# Nanobody variants against a bacterial BrnT family toxin

Target, a BrnT family toxin: MTVKKLIWDGWNIEHIARHNVTKDEVEELCTYQPIVEKGYGGRIRLIGPTNSGRMLGIVLAPKSDKIYYVVTARPASRKERKAYEQKNTKI

Starting nanobody (each chain is numbered sequentially): DVQLVESGGGLVQPGGSLRLSCAASESIAGINVMAWYRQGPGEQRELVAVITNALRTDYADSVKGRFTISRDNAKNMVYLLMSNLRPEDTAVYYCNRSRRDPWGQGTQVTVSS

All structures here are computed models, and the binding outcomes are predictions drawn from them, not measurements.

1. If R56G, T57A and D101P are introduced into the starting binder, our first template, binding is predicted to weaken. In the template, Arg56 lies against target Asn20, hydrogen bonds to its backbone and forms a salt bridge with target Glu25. Binder Thr57 only grazes target Thr22, and Asp101 has no lasting contact. The variant has no reliable docked position, and the three changes cannot be judged separately.

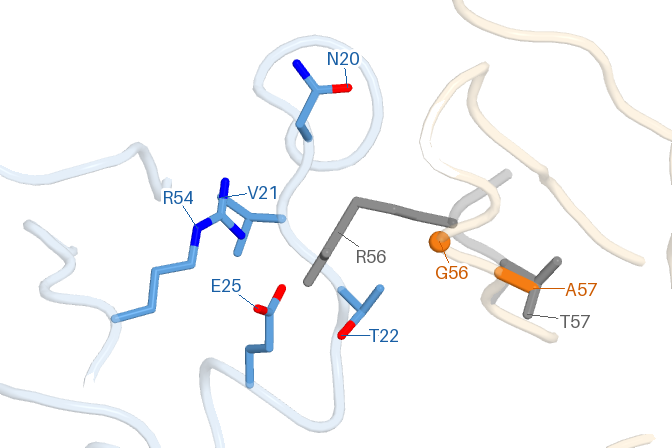
R56G and T57A near target Asn20, Thr22, Glu25 and Arg54, with old side chains gray, new ones orange and target residues blue. The close-ups each come from a single predicted structure, whose polar contacts are dashed; the text goes by what most predictions agree on, which may be fewer bonds.

2. It would seem that D58Y leaves predicted affinity much lower. Binder Asp58, in CDR2, fits against target Ile13, Thr22 and Lys23 and hydrogen bonds to the Lys23 backbone. With tyrosine the model finds no convincing pose, probably because the ring is too large for this spot.

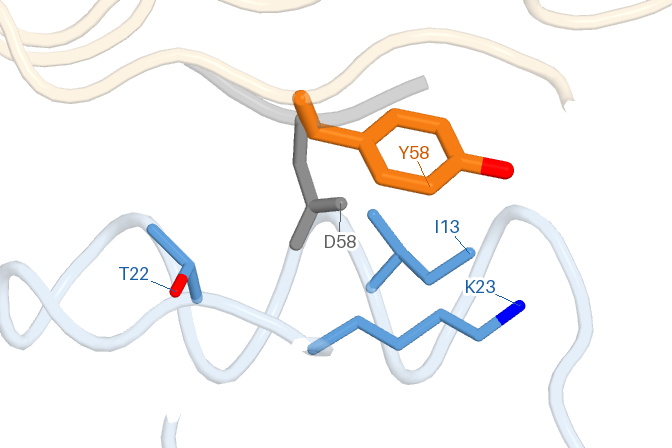
D58Y beside target Ile13, Thr22 and Lys23.

3. Following A54N, D58S and R99N, predicted binding is essentially unaltered. Binder position 54 brushes target Asn20 both before and after. Ser58 keeps the bond to the target Lys23 backbone but loses the aspartate's packing, while Asn99 gives up the arginine's packing on target Trp11 and Glu14 and its salt bridge with Glu14. Binder Tyr59 and Ser98 lose hydrogen bonds, and the Arg97 backbone gains one to target Arg18. Gains and losses may cancel, and the template stays.

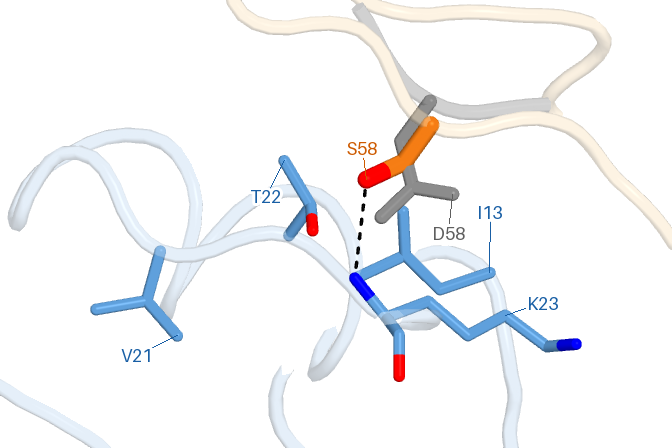
D58S beside target Ile13, Val21, Thr22 and Lys23.

4. Against the target, the R56G, T57A and D58S form is predicted to perform far worse than the template. Three consecutive CDR2 side chains shrink, including those that meet target Asn20, Glu25 and Lys23, and no dependable pose remains. Both variants containing R56G with T57A have now lost ground, though neither tells us which change matters.

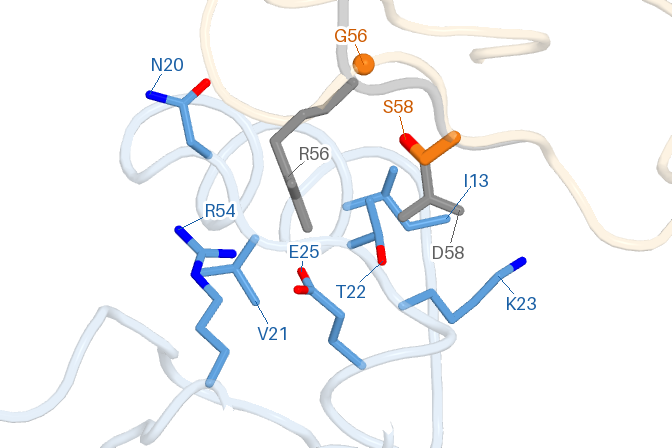
D58S and R56G overlaid on the template's pose, near target Ile13, Asn20, Thr22, Lys23 and Glu25.

5. If A54N, R99N and D101P are introduced, binding is expected to improve. Binder Asn54 still only skims target Asn20, Asn99 again surrenders the salt bridge to target Glu14, and position 101 stays out of contact. Packing on Glu14 passes from binder Leu47 to Val50, Ser98 loses its bond to Glu14, and the Arg97 backbone bonds to target Arg18. Proline may stiffen CDR3 usefully, but no change is isolated here. This variant becomes the template.

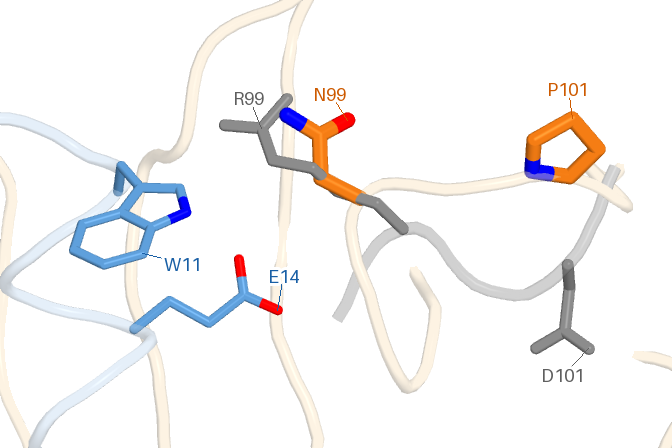
R99N and D101P with target Trp11 and Glu14.

6. It would seem that T52A leaves modeled affinity much lower. Binder Thr52 rests on Ala17 in the target's helix, whereas alanine hardly reaches Ala17 or Asn20. A new bond from binder Asn32 to the target Arg18 backbone does not compensate. Threonine presumably fills the space over that small helix residue.

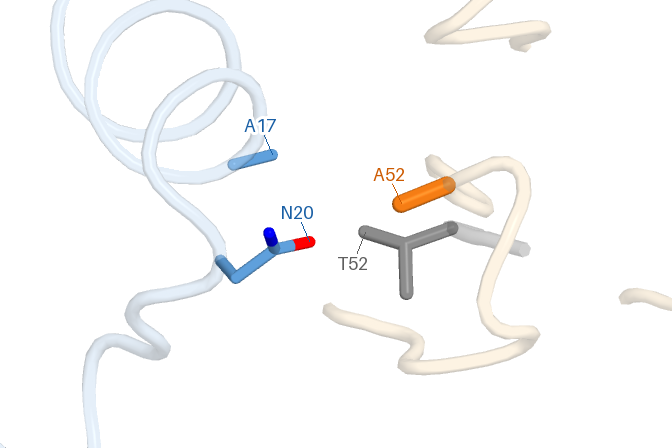
T52A beside target Ala17 and Asn20.

7. Following R97N, predicted binding is sharply reduced. The hydrogen bond from the backbone of binder residue 97 to target Arg18 disappears, leaving only a glancing contact. Since this is a main-chain bond, the side chain probably acts indirectly, by shaping CDR3.

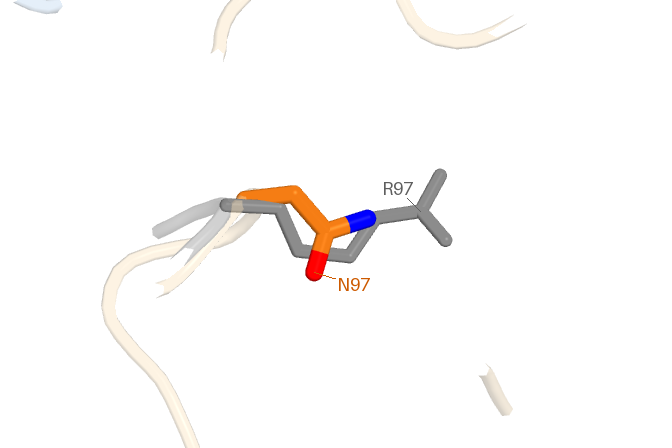
R97N, with no target residue near enough to be drawn.

8. The N32A, R56S and R97Y form is predicted to perform far worse than the template. Binder Asn32, in CDR1, sits lightly against target Ala17, Arg18 and Asn20. Arg56 engages target Asn20 and Glu25, and residue 97 supplies the backbone bond to Arg18. With all three CDRs altered, the model cannot place the binder reliably, and the cause stays unassigned.

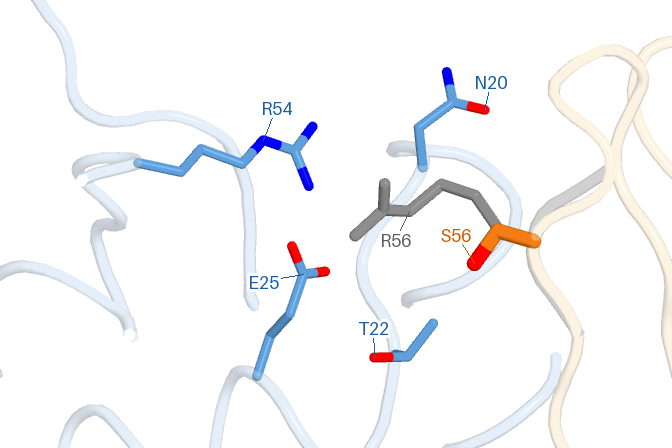
R56S overlaid on the template's pose, near target Asn20, Thr22, Glu25 and Arg54.

9. If R97Q is introduced, predicted binding stays about the same. Glutamine preserves the backbone bond to target Arg18, and binder Thr52 picks up a hydrogen bond to target Asn20. The positive charge therefore looks dispensable, and a long, flexible side chain may be what glutamine offers that asparagine does not. The template keeps Arg97.

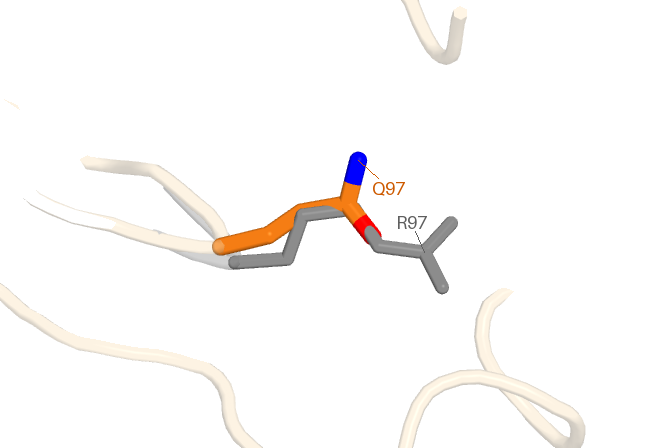
R97Q, with no target residue within drawing range.

10. It would seem that S98H leaves computed affinity far lower. Binder Ser98, in CDR3, makes only faint contact with target Glu14 and Arg18, yet histidine leaves no trustworthy pose. There may be little room for a ring this close to the helix.

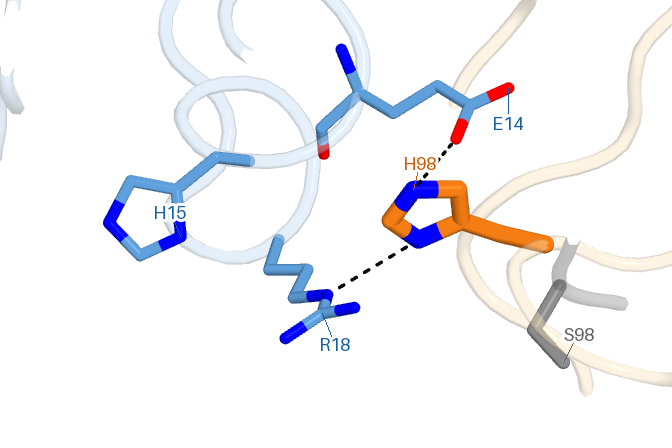
S98H beside target Glu14, His15 and Arg18.

11. Following T52L, predicted binding is greatly reduced. Replacing the threonine that sits on target Ala17 with leucine leaves the binder without a settled position. Alanine appears too small here and leucine too large, although both also lack threonine's hydroxyl and beta branch.

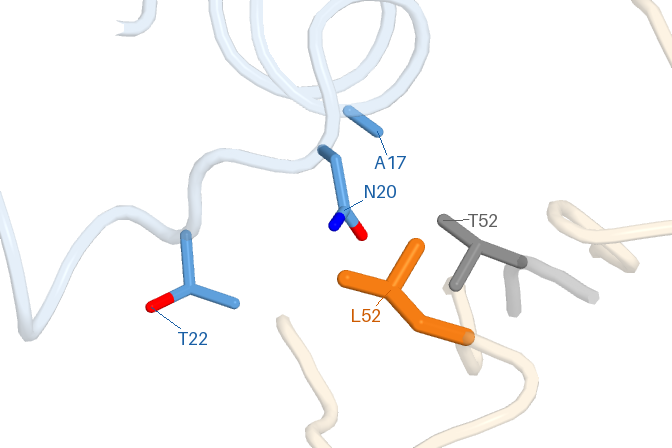
T52L beside target Ala17, Asn20 and Thr22.

12. Against the target, the V50I, N54Q and S98N form is expected to perform much worse than the template. Binder Ile50 covers target Glu14 and Ala17 as valine does, Gln54 lies more fully against target Asn20, and Asn98 remains marginal to Glu14 and Arg18. Binder Thr52 gains contacts with Asn20, and Asn32 bonds to the Arg18 backbone, but Arg97 loses its own bond to Arg18. That loss echoes R97N and may outweigh the additions, though it cannot be pinned on one change.

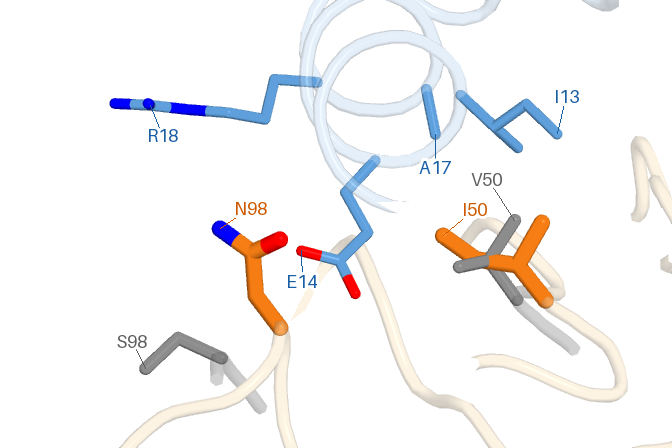
V50I and S98N with target Ile13, Glu14, Ala17 and Arg18.

13. If D58S is introduced alone, binding is predicted to improve. Serine retains the hydrogen bond to the target Lys23 backbone while shedding the aspartate's packing on Ile13, Thr22 and Lys23. Binder Val50 also leaves target Glu14, and Tyr59 loses its bond to Lys23. These losses do not explain the gain, but a small neutral side chain may be easier to bury than a carboxylate. Ser58 joins the template.

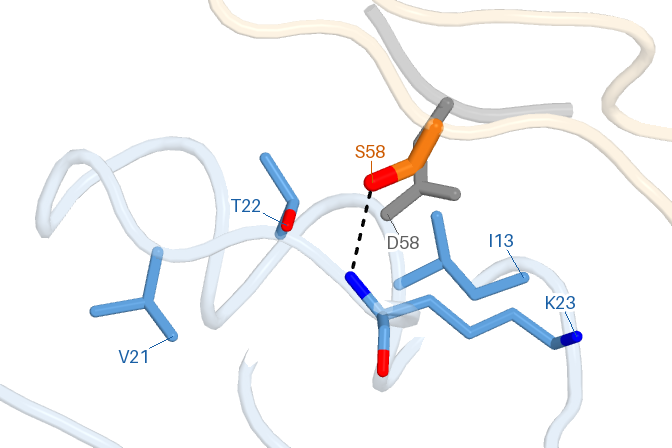
D58S near target Ile13, Thr22 and Lys23.

14. It would seem that R56G leaves predicted affinity higher. Binder Arg56 has a salt bridge with target Glu25 and lies against Asn20, Thr22 and Arg54, the last of which carries the same charge. Glycine just grazes Thr22, and the backbone bond from binder Tyr59 to target Lys23 returns. Relief of repulsion may be worth more than the salt bridge. The earlier R56G variants also carried T57A and lacked some of the present template's changes, so context evidently matters. Gly56 is carried forward.

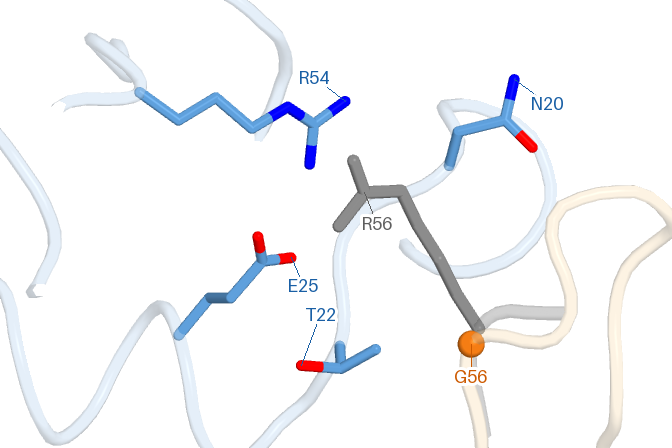
R56G near target Asn20, Thr22, Glu25 and Arg54.

15. Following S58L, modeled binding is strongly reduced. Leucine cannot make serine's side-chain hydrogen bond to the target Lys23 backbone, and no credible pose emerges. Together with D58Y, this suggests that the site needs a short polar residue.

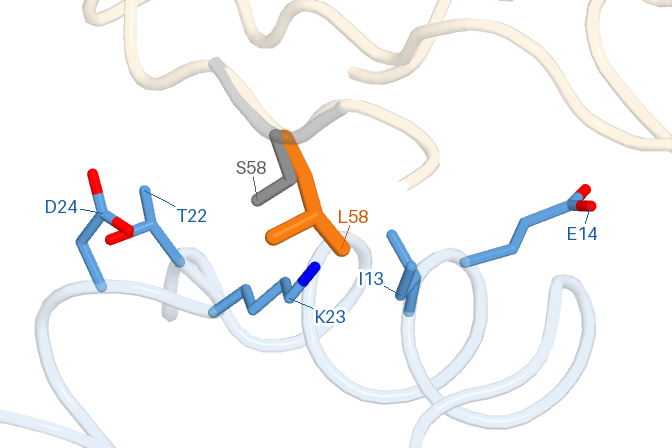
S58L overlaid on the template's pose, near target Ile13, Thr22, Lys23 and Asp24.

16. The R97H form is predicted to perform worse than the template. The backbone bonds from binder residue 97 to target Arg18 and from Asn99 to target Glu14 both go. Binder Tyr37 and Leu47 gain packing on Glu14, and Val50 on target Ile13, apparently too little to offset the loosening of CDR3. Arg97 stays.

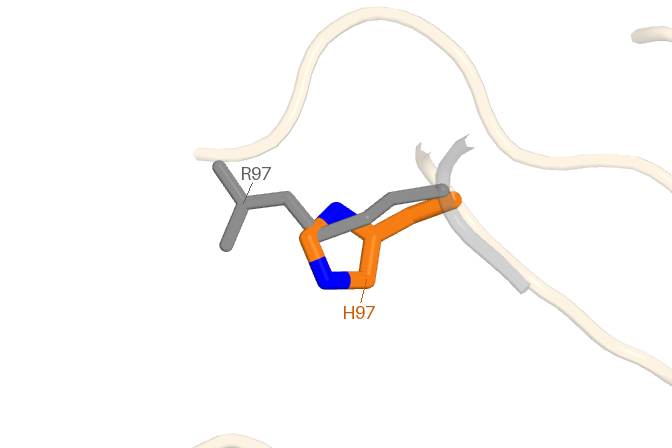
R97H, with no target residue close enough to appear.

The best design is variant 14, which carries A54N, R56G, D58S, R99N and D101P. Its interface is modeled with confidence, and it is predicted to bind far better than the starting nanobody.

Final sequence: DVQLVESGGGLVQPGGSLRLSCAASESIAGINVMAWYRQGPGEQRELVAVITNNLGTSYADSVKGRFTISRDNAKNMVYLLMSNLRPEDTAVYYCNRSNRPPWGQGTQVTVSS

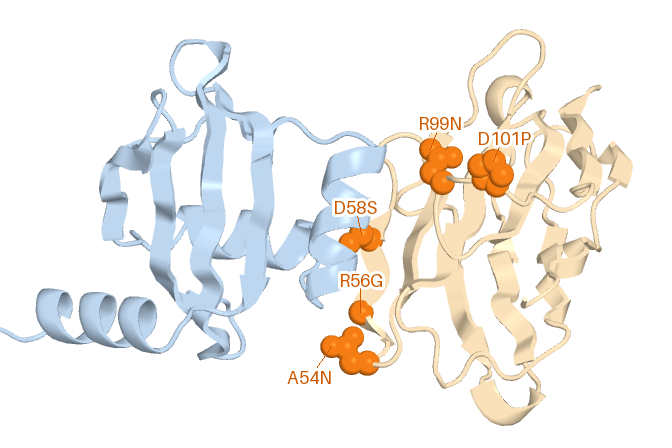
The final complex, with the target pale blue, the binder pale orange and side chains that differ from the start as orange spheres.

The predictions favor a binder that fits closely along the target helix from Gly10 to Arg18. Binder Leu47 covers Gly10 and Ile13, while the compact, branched Val33, Val50 and Thr52 gather around Ala17. Polar groups secure that fit: binder Tyr37 and the Asn99 backbone bond to target Glu14, the Arg97 backbone to Arg18, and Asn32 to Asn20. Further along, binder Ser58 and the Tyr59 backbone hold target Lys23, and framework Asp61 and Lys64 pair with target Lys23 and Asp24, respectively.

In the binder, the models prefer threonine at 52, a small polar residue at 58, and a long, flexible arginine or glutamine at 97. With Thr57 retained and the other final changes in place, they favor glycine over arginine at 56, near target Arg54. They disfavor bulk at 58 and probably at 98, alanine or leucine at 52, and substitutions that cost CDR3 its backbone bonds to the helix. Extra contacts, even salt bridges, do not by themselves raise predicted affinity.